The target is a transcriptional regulator from Halobacteriales, possibly just one domain of it: MAPDERDRDDETGQFTEEYPPDDFVAAIEADGGATGTKDVADAVGCSYELAYKKLRQMADDGTIDRRKVGNVNLWVVDDG

We start from this antibody Fv, numbered sequentially along each chain: VH: EVQLVESGGGLVQPGGSLRLSCAASGFTLKGYYISWVRQAPGKGLEWVASIDTYTGFRDYADSVKGRFTISADTSKNTAYLQMNSLRAEDTAVYYCAREDIDDMTLLLWGQGTLVTVSS VL: DIQMTQSPSSLSASVGDRVTITCRASQDIFEFVAWYQQKPGKAPKLLIYSVSKLESGVPSRFSGSGSGTDFTLTISSLQPEDFATYYCQQHLEDTYTFGQGTKVEIK

Predicted complex (target, then binder):
Amino acid sequence: MAPDERDRDDETGQFTEEYPPDDFVAAIEADGGATGTKDVADAVGCSYELAYKKLRQMADDGTIDRRKVGNVNLWVVDDG
Amino acid sequence: EVQLVESGGGLVQPGGSLRLSCAASGFTLKGYYISWVRQAPGKGLEWVASIDTYTGFRDYADSVKGRFTISADTSKNTAYLQMNSLRAEDTAVYYCAREDIDDMTLLLWGQGTLVTVSS
Amino acid sequence: DIQMTQSPSSLSASVGDRVTITCRASQDIFEFVAWYQQKPGKAPKLLIYSVSKLESGVPSRFSGSGSGTDFTLTISSLQPEDFATYYCQQHLEDTYTFGQGTKVEIK
Repeated sequence: MAPDERDRDDETGQFTEEYPPDDFVAAIEADGGATGTKDVADAVGCSYELAYKKLRQMADDGTIDRRKVGNVNLWVVDDG
Repeated sequence: EVQLVESGGGLVQPGGSLRLSCAASGFTLKGYYISWVRQAPGKGLEWVASIDTYTGFRDYADSVKGRFTISADTSKNTAYLQMNSLRAEDTAVYYCAREDIDDMTLLLWGQGTLVTVSS
Repeated sequence: DIQMTQSPSSLSASVGDRVTITCRASQDIFEFVAWYQQKPGKAPKLLIYSVSKLESGVPSRFSGSGSGTDFTLTISSLQPEDFATYYCQQHLEDTYTFGQGTKVEIK
């Protein structure tokens, strides 16, 4: 059953205390549709650790893709 | 109750192949990262490969790229490591391990299965 | 490639001693650091994740610290069941490297 895999909190305060996924998508789009974790973190204004965990979660749920370039992830928004 | 069990190890000649299995029980495999970590006799731990069992994303250590393939069959609740073109230096105990969802460390480990590559 | 250099390779200690094991990464790995304990013939066991957080069921005599490239595992008062080999691990960006291990032996 799919609901318990990769579960995440949905608490009522999340949009005031969390970085919304749309900010991460926008950061990737602003960098031509593909970018690394550091650049996303800088654009969103969050820590590297938070950016990586969020980006990986978003890739797992299909919001974005990723590719491995050497030993680093390239996070990708594919508009078509 | 919650466990991973490796199987498929054994003696094989250089150039040969083996397929290791990592059977999950007590939890549903789909949605977790599964990693293979090996340990040569008297040596330290070496990560080998990982798979995201939800998306199918895979990664490999340079030492095994092109020779080993990690996979998962979520209908059988089992992950696999197909090892081809085996070399003497692949001799090791092979562990499978499950990543913790939130901290991305290897929390649950199997008991290991021994692979010996020898003439 | 991220290298993890663990020190010392081995040490001898008595029950009750304070034991310190260090690990140095070849680049900043942020909080993507874990520590494992392994006893002979057994699989590794996770002790500490995210630099300093104790896994459930791990005794409070274990602690982790560090930042950037330098990390430390401390056992405040060594117990007989703590004689084992300890490994640090980095897991930045889905890359994985273990240190070479530190064997803690009875003096």

Every structure here is a computed model, and every effect on binding is predicted from those models rather than measured.

## Round 1: heavy 57, light 93

We begin with heavy Phe57→Tyr / light Glu93→Asp. Phe57 rests against target Arg66 and Lys68, while Glu93 hydrogen-bonds to target Thr37, Tyr48, Lys68 and Asn73 and lies against Tyr48 and Tyr52.

The pair appears to impair predicted binding, so the starting design remains our template. The antibody docks differently, with Tyr57 meeting target Gln57 and Asp60, and Asp93 only grazing Arg56. Losing the glutamate's network may be responsible, but two things have changed.

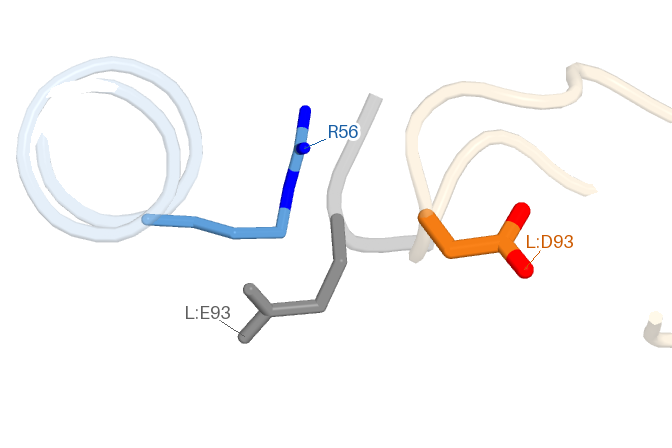
Light Glu93→Asp near target Arg56, with the old binder overlaid on the new pose, the old side chain gray, the new orange and the target blue. Only one of the repeated predictions is pictured each time, with dashes for its possible hydrogen bonds; a bond that most other predictions lack is treated as absent in the text.

## Round 2: heavy 58 and 104

Next comes heavy Arg58→Thr / Met104→Ile. Arg58 has no lasting contact with the target. Met104, in CDR-H3, lies across target Tyr52, Lys53 and Arg56.

Were the binder to take on both, we would expect a loss of binding. No reliable pose emerges. Branched isoleucine may follow that helix less well than flexible methionine, though Arg58 could also matter indirectly.

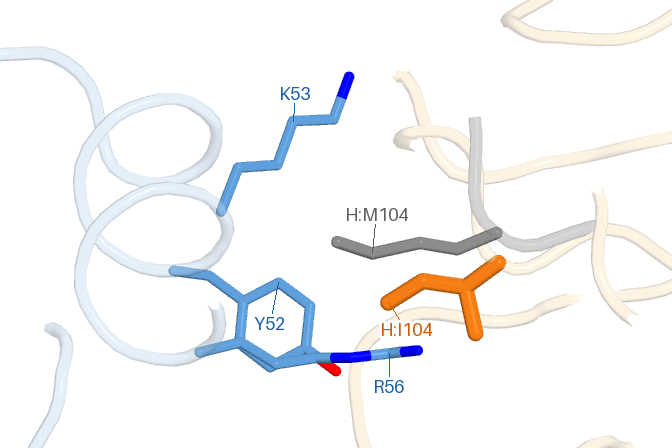
Heavy Met104→Ile overlaid on the template's pose, with target Tyr52, Lys53 and Arg56.

## Round 3: light 31

Now consider light Glu31→Gly. This CDR-L1 residue leans on target Glu49 and hydrogen-bonds to it through its own backbone, although the two side chains carry like charges.

The predicted change in binding is a large decrease, with no convincing placement on the target. Glycine removes the repulsion, but it also removes the packing and may loosen the loop.

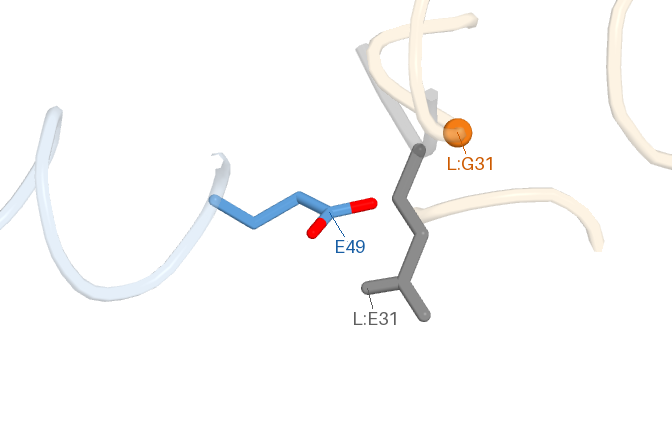
Light Glu31→Gly overlaid on the template's pose, beside target Glu49.

## Round 4: heavy 57 and 104

Here we combine heavy Phe57→Tyr / Met104→Ile. The phenylalanine touches target Arg66 and Lys68 on the strands, and the methionine touches helical Tyr52, Lys53 and Arg56.

Together they appear to impair predicted binding severely. The pose is again uncertain, as in the previous round with Ile104. That casts suspicion on isoleucine without isolating it.

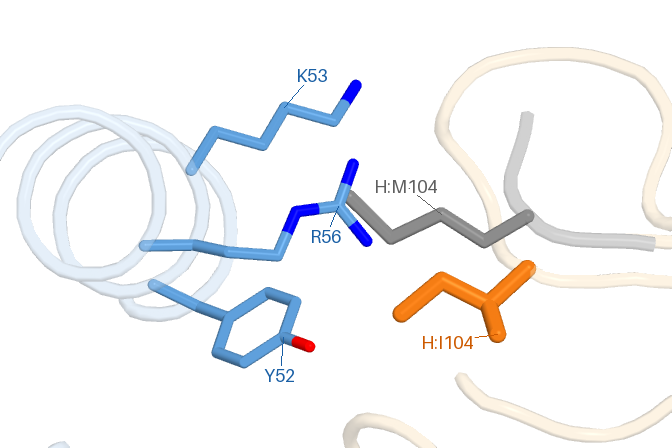
Heavy Met104→Ile with target Tyr52, Lys53 and Arg56.

## Round 5: heavy 33, light 93

Take heavy Tyr33→Arg / light Glu93→Asp. Tyr33 lies against target Arg56 and hydrogen-bonds to Arg66, and Glu93 holds its network around target Thr37, Tyr48 and Asn73.

With these swaps, we would expect a large loss of binding. The model finds no trustworthy pose. An arginine beside two target arginines could be repelled, and aspartate may be too short; either might suffice.

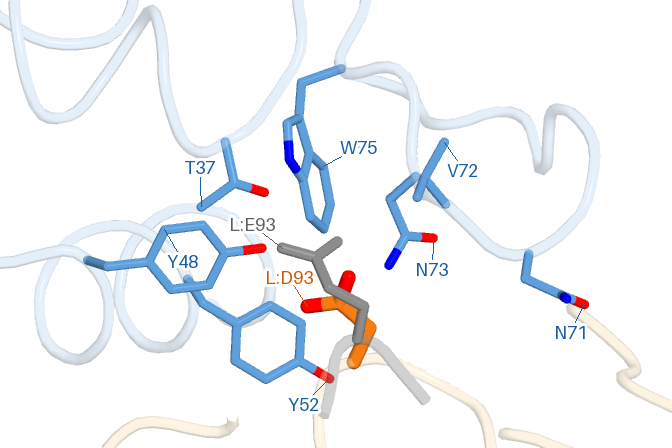
Light Glu93→Asp overlaid on the template's pose, among target Thr37, Tyr48, Tyr52 and Asn73.

## Round 6: heavy 59

The swap is heavy Asp59→Tyr, at a CDR-H2 residue that forms a salt bridge with target Lys68.

The computed effect on binding is a decrease. Tyrosine scarcely reaches the lysine, the pose shifts, and light Glu31 loses its hold on target Glu49. A neutral ring seems a poor substitute for the charge pair.

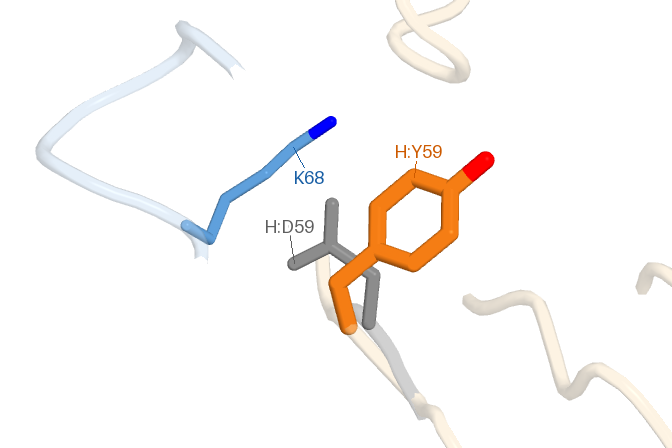
Heavy Asp59→Tyr beside target Lys68.

## Round 7: light 32

We turn to light Phe32→Thr. This CDR-L1 ring sits against target Tyr48, Glu49 and Tyr52.

The swap appears to improve predicted binding, and this design becomes the template. Threonine keeps only the Glu49 contact, but the antibody shifts. Heavy Asp102 now meets target Arg6, light Phe30 reaches Lys38, and light Glu31 bonds to the backbone of Glu49 instead of bonding through its own. Heavy Phe57 and light Glu93 both let go of target Lys68. Perhaps the smaller side chain lets its neighbors settle more favorably.

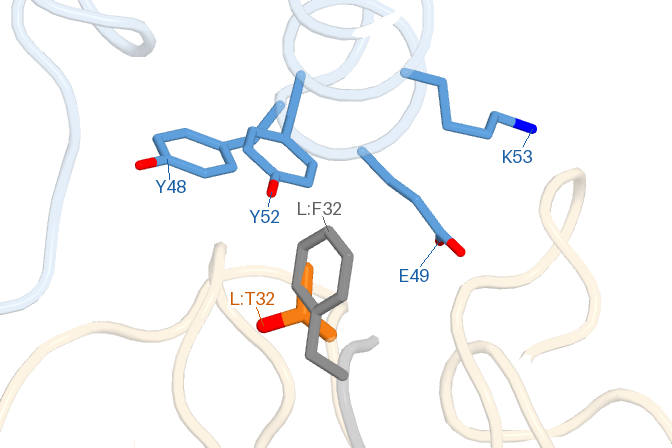
Light Phe32→Thr with target Tyr48, Glu49, Tyr52 and Lys53.

## Round 8: heavy 57, light 30

Now we have heavy Phe57→Tyr / light Phe30→Tyr. In this template, Phe57 rests on target Arg66, and Phe30 on target Lys38 and Tyr48.

Were the binder to adopt both, the predicted result would be improved binding, so we carry both forward. The tyrosines touch the same partners, leaving the gain unexplained by contacts. Hydroxyls might suit these polar surroundings, but neither swap can claim the credit alone.

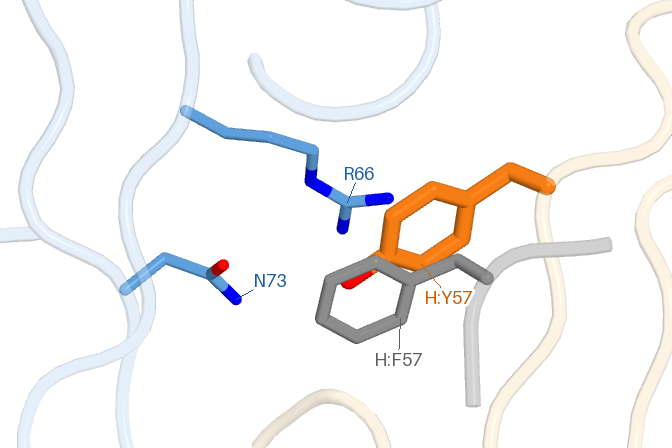
Heavy Phe57→Tyr with target Arg66 and Asn73.

## Round 9: light 31

Consider light Glu31→Tyr. The glutamate now hydrogen-bonds to target Ser47 and to the backbone of Tyr48 and Glu49, nestling against both despite Glu49's charge.

For binding, the prediction is a decrease. Tyrosine merely brushes Glu49. A carboxylate can accept hydrogen bonds from exposed backbone amides at the start of a helix, which may explain why neither tyrosine nor glycine replaces it well.

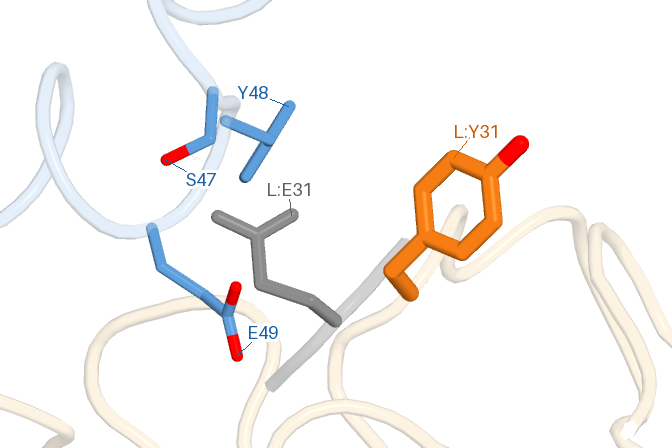
Light Glu31→Tyr with target Ser47, Tyr48 and Glu49.

## Round 10: light 32 and 93

Next is light Thr32→Leu / Glu93→Asp. Thr32 touches target Glu49. Glu93 bonds to target Thr37, Tyr48 and Asn73 and fits against Tyr48, Tyr52 and Val72.

This pair appears to weaken predicted binding greatly. Leucine adds contact with Tyr48, but aspartate bonds only to Tyr48 and, through its backbone, Lys68. In the shifted pose, light Asp94 gains a salt bridge to target Arg56, while light Asp1, Ile2 and Gln27 leave target Asn71. The lost contacts seem to outweigh the new ones.

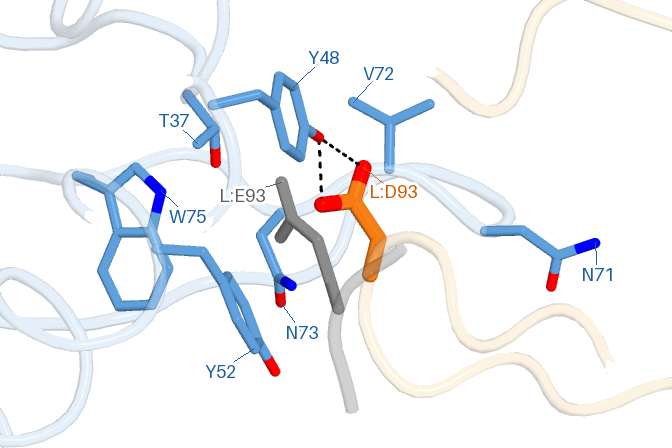
Light Glu93→Asp among target Thr37, Tyr48, Tyr52, Val72 and Asn73.

## Round 11: heavy 52

Here the swap is heavy Asp52→Tyr. This CDR-H2 aspartate sits close to another negative charge, target Asp60.

If the binder took this on, we would expect a loss of binding. Tyrosine does pack against Asp60, but the light chain's contacts with target Asn71 disappear. The added bulk may cost more than relieving the repulsion gains.

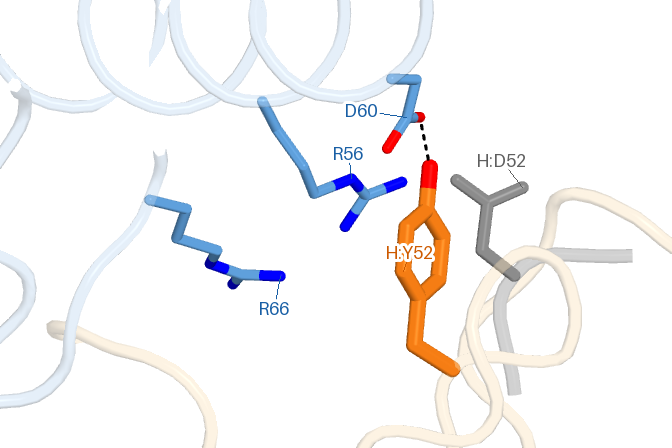
Heavy Asp52→Tyr with target Arg56, Asp60 and Arg66.

## Round 12: light 93

Now we see light Glu93→Asp alone, at the CDR-L3 position that links target Thr37, Tyr48, Tyr52, Val72 and Asn73.

The modelled change in binding is a steep decrease. Aspartate keeps only Tyr48, the pose shifts, and the light chain again releases target Asn71. The charge is unchanged and the side chain just one carbon shorter, so reach is the likely issue. This swap could account for round 10 without any help from leucine.

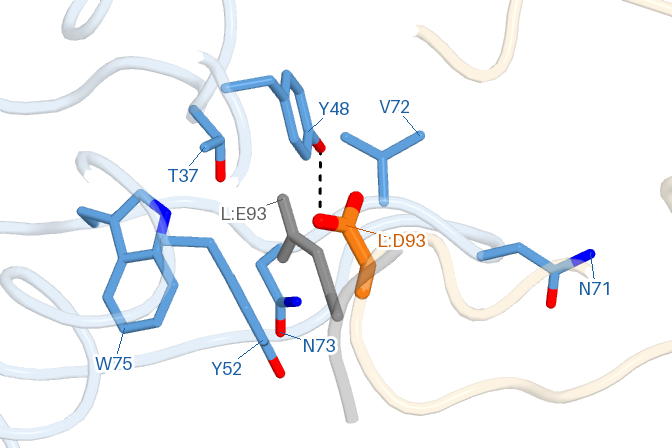
Light Glu93→Asp among target Thr37, Tyr48, Tyr52, Val72 and Asn73.

## Round 13: light 30 and 92

Take light Tyr30→Leu / Leu92→Thr. Both original residues press on target Tyr48, with Tyr30 also touching Lys38 and Leu92 touching Val72.

The swaps appear to impair predicted binding sharply, and no dependable pose is found. Shrinking both side chains plausibly strips packing from Tyr48, though we cannot divide the blame.

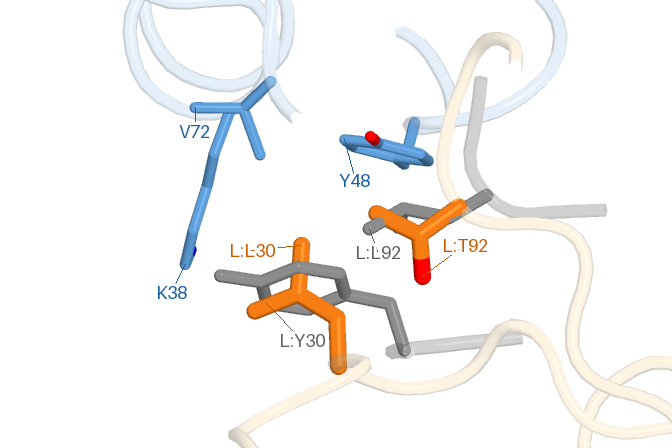
Light Tyr30→Leu / Leu92→Thr with target Lys38, Tyr48 and Val72.

## Round 14: heavy 104, light 31

We come to heavy Met104→Ile / light Glu31→Gly. Met104 spans target Glu49, Tyr52, Lys53 and Arg56, and Glu31 grips target Ser47, Tyr48 and Glu49.

Were the binder to accept both, the expected result would be much weaker binding. Isoleucine retains only Tyr52 and Lys53, glycine makes no stable contact, and light Asp1 loses target Asn71 as the pose shifts. Glycine alone was costly in round 3, so isoleucine's share remains uncertain.

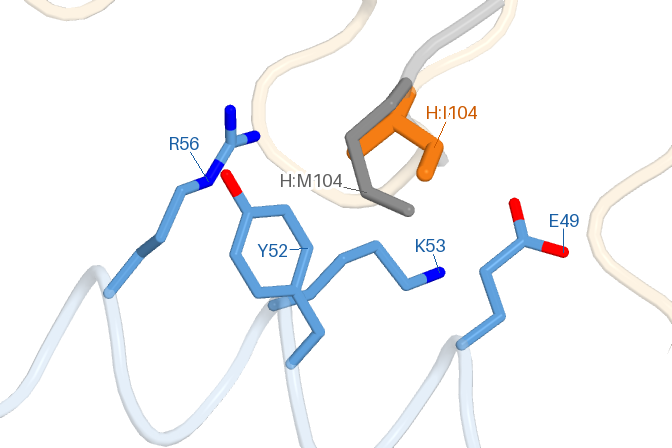
Heavy Met104→Ile with target Glu49, Tyr52, Lys53 and Arg56.

## Round 15: heavy 102

The swap here is heavy Asp102→Gly. This CDR-H3 aspartate rests against target Arg6 and forms a salt bridge with Arg8, both in a loop near the N-terminus.

The predicted effect on binding is a decrease. Glycine only skims target Lys53 and Arg56. The acid presumably helps by holding that arginine-bearing loop.

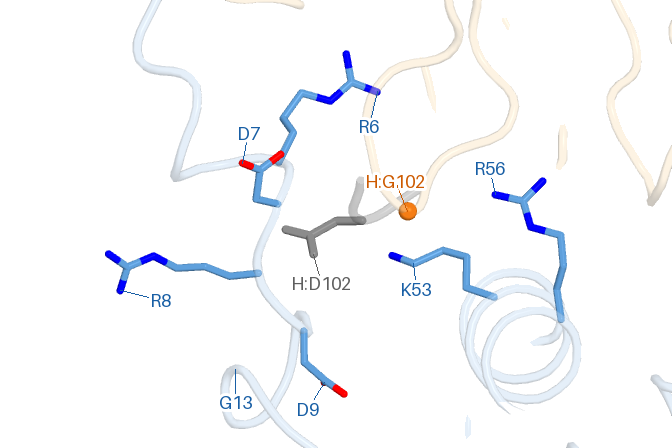
Heavy Asp102→Gly with target Arg6, Arg8, Lys53 and Arg56.

## What the target wants

The best design is the template from round 8, carrying heavy Phe57→Tyr / light Phe30→Tyr / light Phe32→Thr. It is predicted to bind far better than the start, with moderate confidence in its interface.

Its sequence is: VH: EVQLVESGGGLVQPGGSLRLSCAASGFTLKGYYISWVRQAPGKGLEWVASIDTYTGYRDYADSVKGRFTISADTSKNTAYLQMNSLRAEDTAVYYCAREDIDDMTLLLWGQGTLVTVSS VL: DIQMTQSPSSLSASVGDRVTITCRASQDIYETVAWYQQKPGKAPKLLIYSVSKLESGVPSRFSGSGSGTDFTLTISSLQPEDFATYYCQQHLEDTYTFGQGTKVEIK

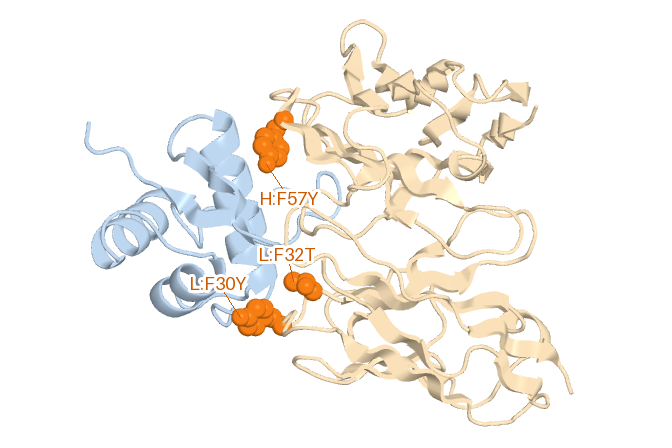
The final complex, with the target pale blue, the binder pale orange and the changed side chains as orange spheres.

So what do the predictions favor? On the light chain, they favor glutamate at 93, long enough to connect target Thr37, Tyr48 and Asn73, and glutamate at 31, bonding to the start of the helix at target Ser47 to Glu49. Light 32 does better with small threonine than with phenylalanine. Light Tyr30 and Leu92 supply packing around target Tyr48, though their individual contributions are unresolved.

On the heavy chain, they favor acids facing the target's basic residues: Asp59 for Lys68 and Asp102 for Arg8. Heavy Glu99 and light Asp94 form further salt bridges but were never varied. Heavy Tyr33 on target Arg56, Tyr57 on Arg66 and flexible Met104 along the helix are reasonable to keep, although each was changed only alongside another swap.

The predictions argue against shortening light Glu93, giving up those salt bridges, or replacing light Glu31 or heavy Asp52 merely because a like charge sits nearby.